# Fitting a minibinder to a sugar epimerase

How does a small protein grip a surface built largely from glycine-rich loops? The target, a nucleoside-diphosphate-sugar epimerase from Lactobacillaceae, presents backbone amides and carbonyls alongside charged, aromatic and aliphatic side chains. A binder has to cover the greasy patches while replacing the hydrogen bonds that polar groups would otherwise make with water.

The target sequence: MTTLIIGAHGHVGQHIVKQLAATGETVYAGIRSATQADSITALGGQPRIVDLLGTADAMVPAMAGVDTVVFSAGSGGSTGDDMTLNIDLDGAIKSMIATEKAGIKRFIIVSAMGTDDRTFWDKSGIRPYYVAKYYADQWLRHRTNLDYTIVRPGILTNDAPTGKITLDTANSDIKSISREDVAAAVVAVVKHPLPKQTFELVNGDTAIADAVAAVK

The starting binder, 68 residues long: GFRGEFFYLGDSDEDPDDDDRRQAEELKEYLRNHGDELTDSQLQMSLIFAKSSGDKELQRLAREVNAR

Here is the predicted structure of the unmutated complex.
């Protein structure tokens, strides 16, 4: 099984690359610049250039030999709302289009907890981000024939991993999750496909593999 | 205005360590100058980021704003 990680140089993306490579799978790491290749290789990934500001057609060659695509890219805090639109929304949609053009069925996206709650968008102070995530999720659900899984983590932290989550986020006092534990949940979905499923997650009391296996 | 993108987007093309340091410095500056303007959701995100960071000044500033 071979997985392409789009956004591999990000915090979550690097954890996904490292964890998947550690299982013995071939991992292609989608990066924007050749200058990022050495860090990716050190994690056990094989770099491939993926330009989220280019066309969907231009992404297709990076998908050669890939069985599963994971989208974990975002514009980051140093950019404006235009880059949220171009990366988190349009970059995600172009990745889905390219995945279909490459004949790949499995697509996993890292989205966000609260994305279906428009009243939360207004209160969050980051409404453009939730708009981007919502419409990327809706495109994936309704405009593709992909076997998708939408993973919606709570507030990301750089805390040490616990290996434990809950999917019952509405009843959790904890609203955050470590990036390393998000990556472990994504790896669990790569290993145990959850077609057409969406779930939220925060750190909690259930081992990640057990929580993922219990999704429907 | 508030740039909440620096709390949860984490997966930019920048080096993660540099991104984390920049986000911490930007949040400290925002809390010093505009802390009373945060919504409850923005304050919750700020407190979570501060708690998880390692930046003791950020943690102190976030707690001070929360106590207002």
């Amino acid at each position: 099984m071979t997985t392409l990680i789009i956004g591999a140089h990000g915090h979550v993306g690097q954890h996904i690359v490292k964890q998947l490579a550690a299982t013995g799978e071939t991992v292609y790491a989608g990066i924007r610049s050749a200058t990022q290749a050495d860090s990716i290789t050190a994690l056990g990934g094989q770099p491939r250039i993926v330009d989220l500001l280019g066309t969907a057609d231009a992404m297709v060659p990076a998908m050669a030999g890939v069985d599963t695509v994971v989208f974990s890219a975002g514009s980051g805090g140093s950019t404006g709302d235009d880059m949220t639109l171009n990366i988190d929304l349009d970059g995600a949609i172009k990745s889905m289009i390219a995945t279909e053009k490459a004949g790949i069925k499995r697509f996993i996206i890292v989205s966000a907890m609260g994305t279906d709650d428009r009243t939360f968008w207004d209160k969050s102070g980051i409404r453009p981000y939730y708009v981007a995530k919502y419409y990327a999720d809706q495109w994936l659900r309704h405009r593709t024939n992909l076997d998708y899984t939408i993973v919606r983590p709570g507030i990301l932290t750089n805390d040490a991993p616990t290996g434990k989550i809950t999917l019952d986020t509405a009843n959790s006092d904890i609203k955050s999750i470590s990036r390393e534990d998000v990556a472990a949940a994504v790896v669990a979905v790569v290993k145990h496909p959850l077609p057409k499923q969406t779930f939220e997650l925060v750190n909690g009391d259930t081992a990640i593999a057990d929580a993922v296996a219990a999704v429907k | 205005g508030f740039r909440g993108e620096f709390f949860y987007l984490g997966d930019s093309d920048e080096d993660p360590d540099d991104d984390d340091r920049r986000q911490a410095e930007e949040l400290k500056e925002y809390l010093r100058n505009h802390g009373d303007e945060l919504t409850d959701s923005q304050l919750q995100m700020s407190l979570i980021f501060a708690k998880s960071s390692g930046d003791k000044e950020l943690q102190r500033l976030a707690r001070e704003v929360n106590a207002r």

All structures and binding changes here are computed predictions, and none is measured. Each design is compared with its parent, the best design up to that point.

## 1. What do Phe6Leu and Gln44Met do together?

The design ranks about level with the parent, and neither mutation is kept. In the binder's loop, Phe6 grazes target Gly77, while Leu6 grazes target Leu156 and Arg179. In the second helix, position 44 trades a faint contact with target Lys175 for one with Ile155. Neither position is much engaged before or after, which may explain the tie.

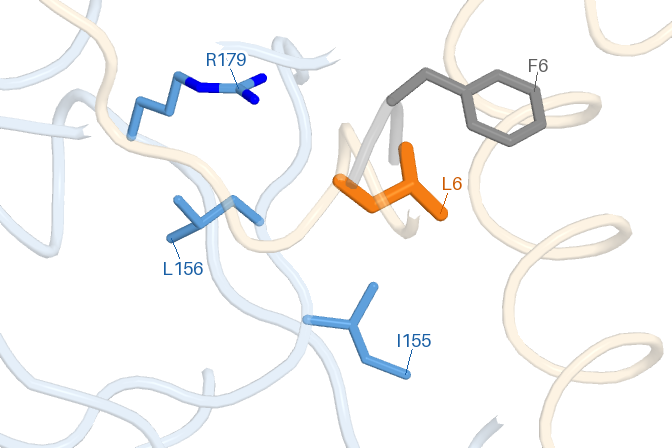
Phe6Leu near target Ile155, Leu156 and Arg179, with the old binder laid onto the new pose, the old side chain gray, the new one orange and target residues blue. These views use one predicted model apiece and draw its polar contacts as dashes; the text follows the consensus of the predictions, so the two can differ.

## 2. How does the binder respond to Asp11Gln with Arg22Glu?

The pair is predicted to weaken binding. The parent's Asp11 hydrogen-bonds to the backbone of target His11 and Val12, and its Arg22 rests against target Ser78. Backbone amides suit a carboxylate, so neutral glutamine may be a poorer partner. However, the design cannot be placed reliably on the target, and either mutation could be responsible.

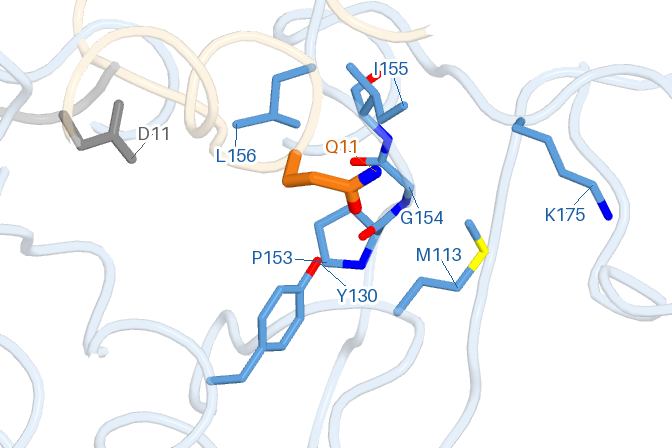
Asp11Gln laid onto the parent's pose, with target Met113, Tyr130, Ile155 and Leu156.

## 3. Where does a design with Tyr8Ser and Asp15Leu rank?

It ranks lower than the parent. Binder Tyr8 lies against target Ile126 and Tyr129, whereas binder Asp15 only brushes target His9. Serine is too small to cover the same surface as a ring, a plausible cost, but the new pose is uncertain and the two effects cannot be separated.

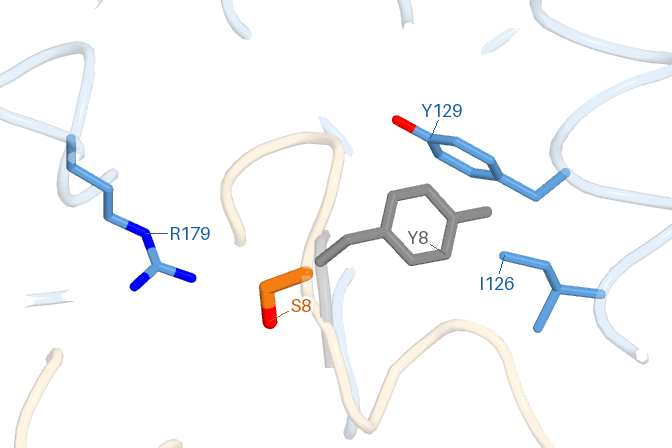
Tyr8Ser beside target Ile126, Tyr129 and Arg179.

## 4. What comes of pairing Tyr8Met with Leu9Asp?

Predicted binding is about unchanged, so the parent stays. Binder Met8 keeps the contact with target Tyr129, loses Ile126, and hydrogen-bonds through its backbone to Arg179. Binder position 9 leaves target Tyr129, and its new carboxylate forms a salt bridge with Arg179 and hydrogen bonds to the backbone of His11 and Val12. The polar gains may offset the lost hydrophobic contact.

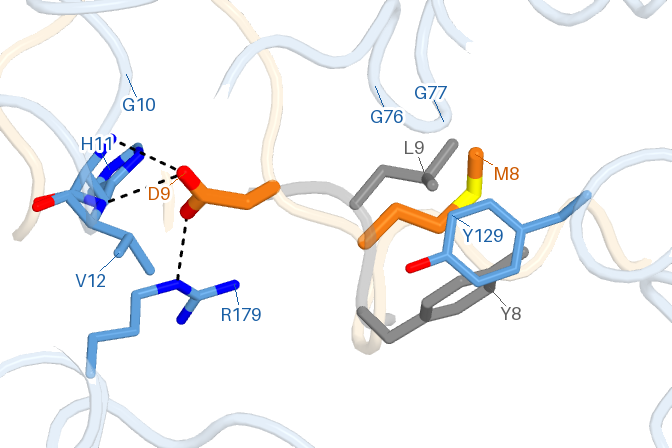
Tyr8Met and Leu9Asp with target His11, Val12, Tyr129 and Arg179.

## 5. What is the effect of Phe7Ala?

This mutation is predicted to diminish binding. The parent's Phe7, a loop residue, makes only glancing contact with target Leu156, and the alanine design has no dependable pose. So little contact does not explain the drop.

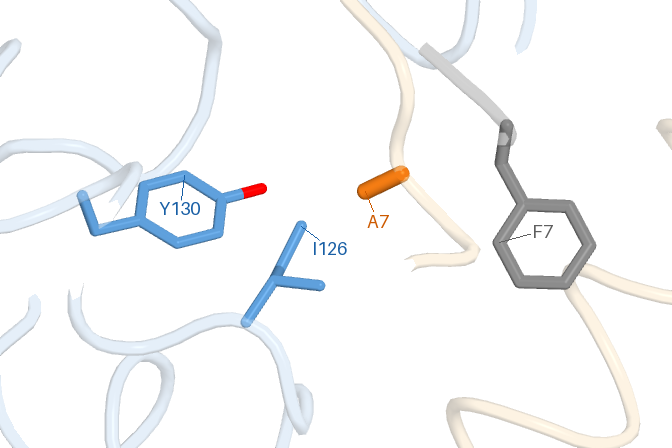
Phe7Ala laid onto the parent's pose, with target Ile126 and Tyr130.

## 6. How do Phe6His and Tyr8Phe fare as a pair?

Together they rank lower. In the parent's loop, Phe6 skims target Gly77 and Tyr8 sits against target Ile126 and Tyr129. One mutation makes a ring more polar and the other removes a hydroxyl. With no trustworthy model of the new complex, the loss cannot be assigned to either.

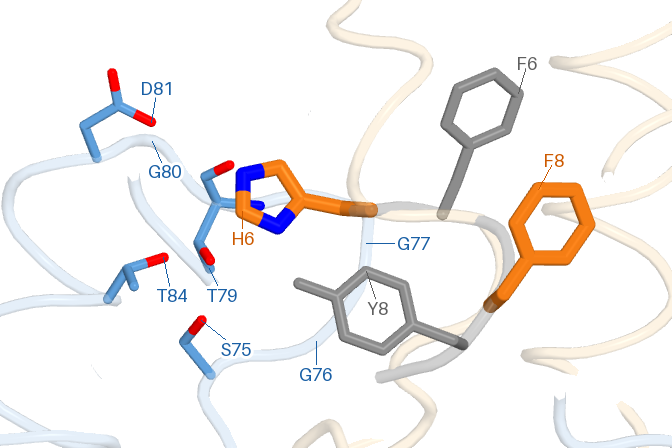
Phe6His and Tyr8Phe with target Gly76, Gly77, Asp81 and Thr84.

## 7. What happens with Phe6Gly and Glu14Asn?

Binding is predicted to weaken. Binder Phe6 has little contact with target Gly77 to lose, but glycine could make the loop floppier. Binder Glu14 hydrogen-bonds to target Ser78, which the shorter asparagine might not reach. Both ideas are tentative because the design's placement is unresolved.

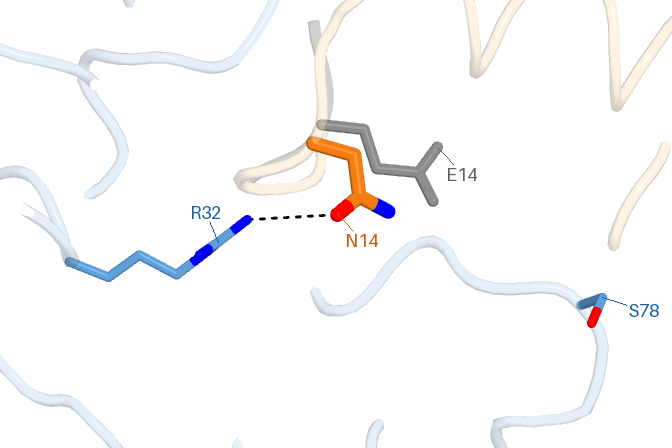
Glu14Asn near target Arg32 and Ser78.

## 8. What if Glu5Tyr accompanies Phe7Ala?

The design ranks higher and becomes the parent. Binder Glu5 hydrogen-bonds to target Thr84 but holds its negative charge close to that of Asp81. Tyr5 removes this pairing and lies against target Gly76 and Gly77, whose lack of side chains lets a ring approach closely. Binder Ala7 forms a main-chain hydrogen bond with target Leu156, which Phe7 only grazes.

Since Phe7Ala alone ranks lower in design 5, tyrosine makes the difference between these two designs, probably through added packing and relief of repulsion. Whether alanine helps once tyrosine is present is untested.

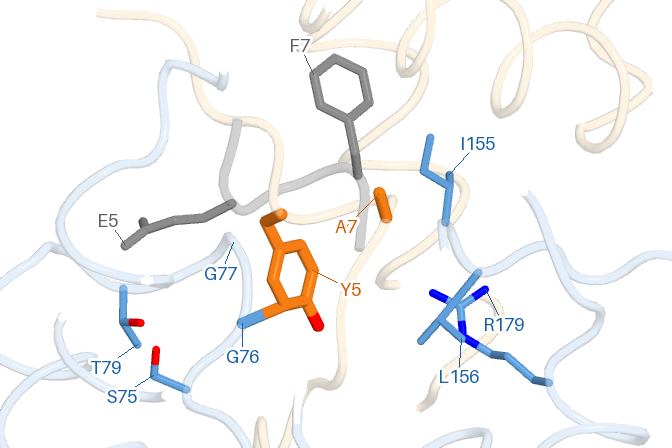
Glu5Tyr and Phe7Ala with target Gly76, Gly77, Leu156 and Arg179.

## 9. How do Asp19Glu and Ser41Val affect the interface?

They are predicted to boost binding, and both carry forward. On the binder's second helix, Ser41 scarcely reaches target Phe120, Lys123 and Ser124, while Val41 nestles against them. Its methyl groups suit an aromatic ring and the hydrocarbon stem of a lysine. On the first helix, Asp19 has no steady partner, and Glu19 only brushes target His11, Gly76 and Gly77. The contacts point toward valine, but no design separates the two mutations.

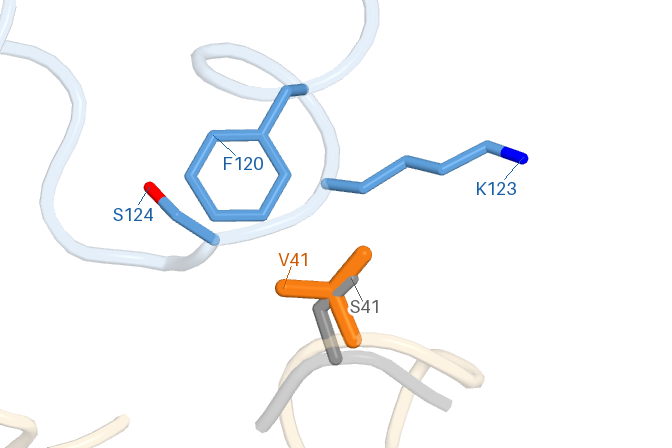
Ser41Val beside target Phe120, Lys123 and Ser124.

## 10. What does Tyr8Phe do on its own?

It is predicted to strengthen binding, making this design the new parent. Binder Phe8 retains tyrosine's contacts with target Ile126 and Tyr129 and its backbone hydrogen bond to Arg179, and also reaches Ala112 and Tyr130. Nearby, binder Tyr5 gains contact with target Ile126 and Tyr129.

Without the hydroxyl, the ring probably settles better into this largely nonpolar patch. The lower rank of design 6 may therefore reflect Phe6His or the different loop sequence of that earlier parent.

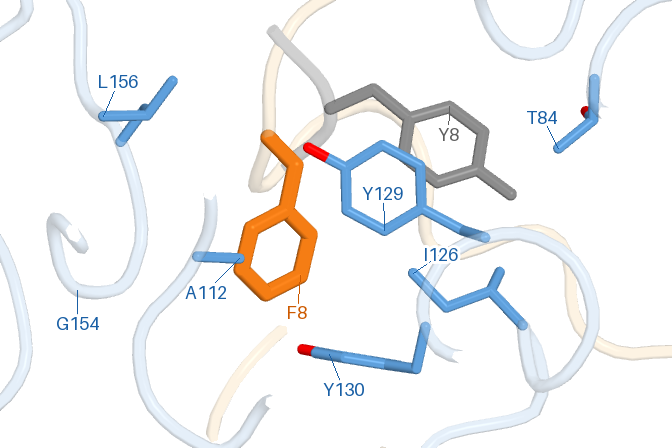
Tyr8Phe among target Ala112, Ile126, Tyr129 and Tyr130.

## 11. How does Thr39Gln compare with the parent?

It ranks far lower. Binder Thr39, in the loop just before the second helix, presses against target Lys123 and hydrogen-bonds to its backbone. Gln39 loses that bond and most of the contact. Glutamine can also donate hydrogen bonds, but its polar group probably sits too far out along a flexible chain to replace threonine's hydroxyl.

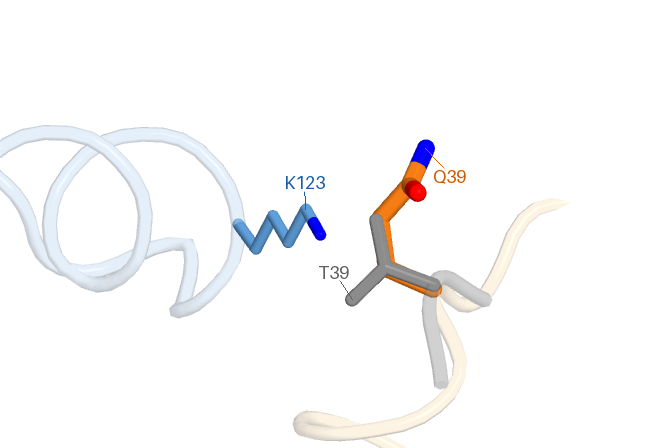
Thr39Gln next to target Lys123.

## 12. What follows from Asp11Leu?

The mutation is predicted to diminish binding. In the current parent, Asp11 lies against target Ser75 and hydrogen-bonds to Ser78. Leu11 instead meets target Ala73 and makes a main-chain bond with Gly74, while binder Phe8 loses its links to target Ala112 and Arg179. Leucine's side chain cannot hydrogen-bond, and it seems to unsettle the neighboring loop residues as well.

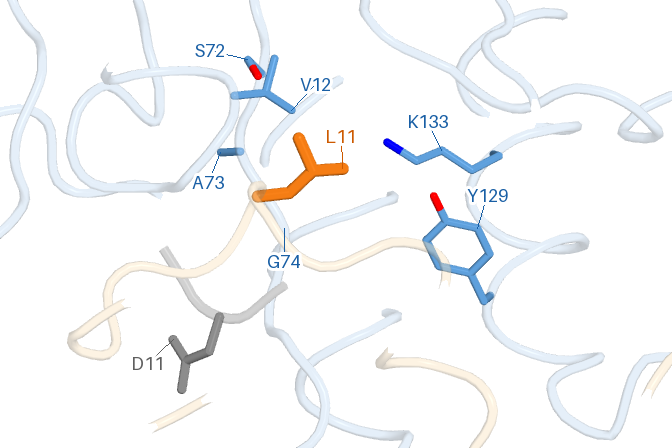
Asp11Leu with target Ser72, Ala73 and Gly74, the old binder laid onto the new pose.

## 13. Where do Leu9Met and Asp20Pro leave the design?

They leave it ranked lower than the parent. Binder Leu9 by now fits against target Val12, Ser72 and Val110; of these, Met9 keeps only Val110, while adding Leu156. Binder Asp20 hydrogen-bonds to target His11 and Asn158, whereas Pro20 merely skims Asn158. Proline also lacks a backbone amide hydrogen and may distort the first helix. Either mutation could account for the decline.

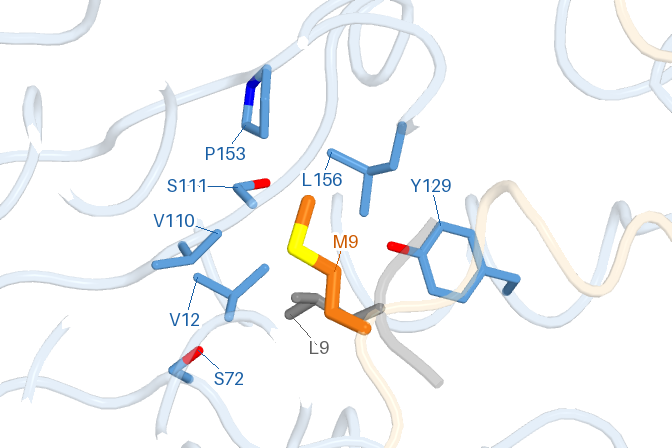
Leu9Met among target Val12, Ser72, Val110 and Leu156.

## 14. What is the result of Phe8Trp with Arg22His?

The combination is predicted to weaken binding. Binder Trp8 gives up phenylalanine's place against target Ala112, Ile126, Tyr129 and Tyr130, and only grazes Leu156 and Arg179. Binder His22 still rests on target Ser78, as arginine does. The indole may be too bulky for the patch, although the loss of arginine's charge could also contribute.

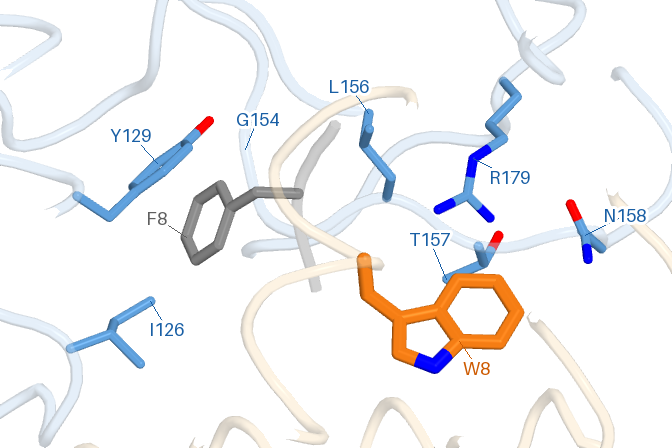
Phe8Trp with target Ile126, Tyr129, Leu156 and Arg179.

## 15. How does a design with Asp13Trp and Thr39Tyr fare?

It ranks far lower. The parent's Asp13 forms a salt bridge with target Arg32, which tryptophan cannot make. Tyrosine's hydroxyl, at the far end of a ring, is unlikely to reproduce the bond from binder Thr39 to the backbone of target Lys123. No reliable pose emerges, and because changing position 39 alone is very costly in design 11, the salt bridge's share is unknown.

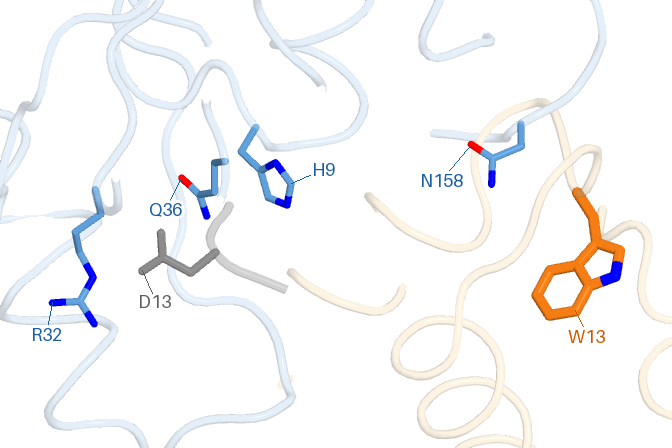
Asp13Trp laid onto the parent's pose, with target His9, Arg32 and Gln36.

## 16. What does Arg22Glu do by itself?

The charge reversal is predicted to diminish binding, and the parent stays. Arg22 in the binder's first helix leans on target Ser78, which Glu22 hardly reaches. The binder's loop also loses contacts, including Tyr5 with target Tyr129 and Phe8 with target Ala112. Shorter reach or negative charge could be the cause, and the same mutation may contribute to the drop in design 2.

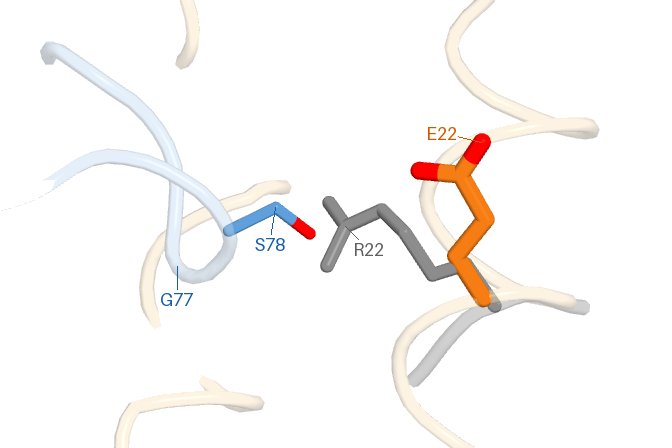
Arg22Glu near target Gly77 and Ser78.

## Which design ranks highest overall?

Design 10 does, ranking far higher than the start and with a confidently predicted interface. It carries Glu5Tyr, Phe7Ala, Tyr8Phe, Asp19Glu and Ser41Val.

Its sequence: GFRGYFAFLGDSDEDPDDEDRRQAEELKEYLRNHGDELTDVQLQMSLIFAKSSGDKELQRLAREVNAR

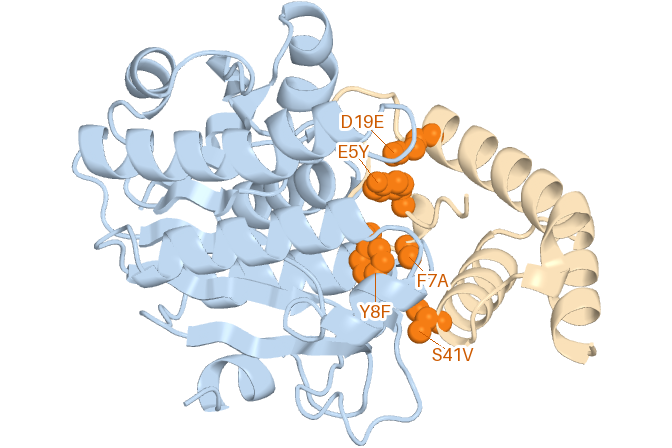
The whole final complex, with the target pale blue, the binder pale orange and side chains that differ from the start as orange spheres.

## What does this target want from a binder?

The predictions favor a binder loop that is hydrophobic in one stretch and polar in the next. Binder Tyr5 covers target Gly76 and Gly77 and hydrogen-bonds to Asp81, Phe8 fills the patch around target Ile126 and Tyr130, and Leu9 meets target Val12 and Val110. Binder Ala7 bonds to the target's backbone, but is favored only alongside Tyr5. Further along, the top design keeps aspartates at 11 for target Ser78, at 13 for Arg32, and at 20 for His11 and Asn158, though only the first is tested alone.

Elsewhere on the binder, the predictions favor arginine over glutamate at 22 and, strongly, the short hydroxyl-bearing threonine at 39. A small nonpolar residue at 41, introduced together with Glu19, fits against target Phe120, while the untested binder Met45 and Ile48 cover target Ile155.

They argue against an acid beside target Asp81, leucine at binder position 11 and longer side chains at 39. Serine or tryptophan at 8 and proline at 20 also look unfavorable, although that evidence comes only from paired mutations.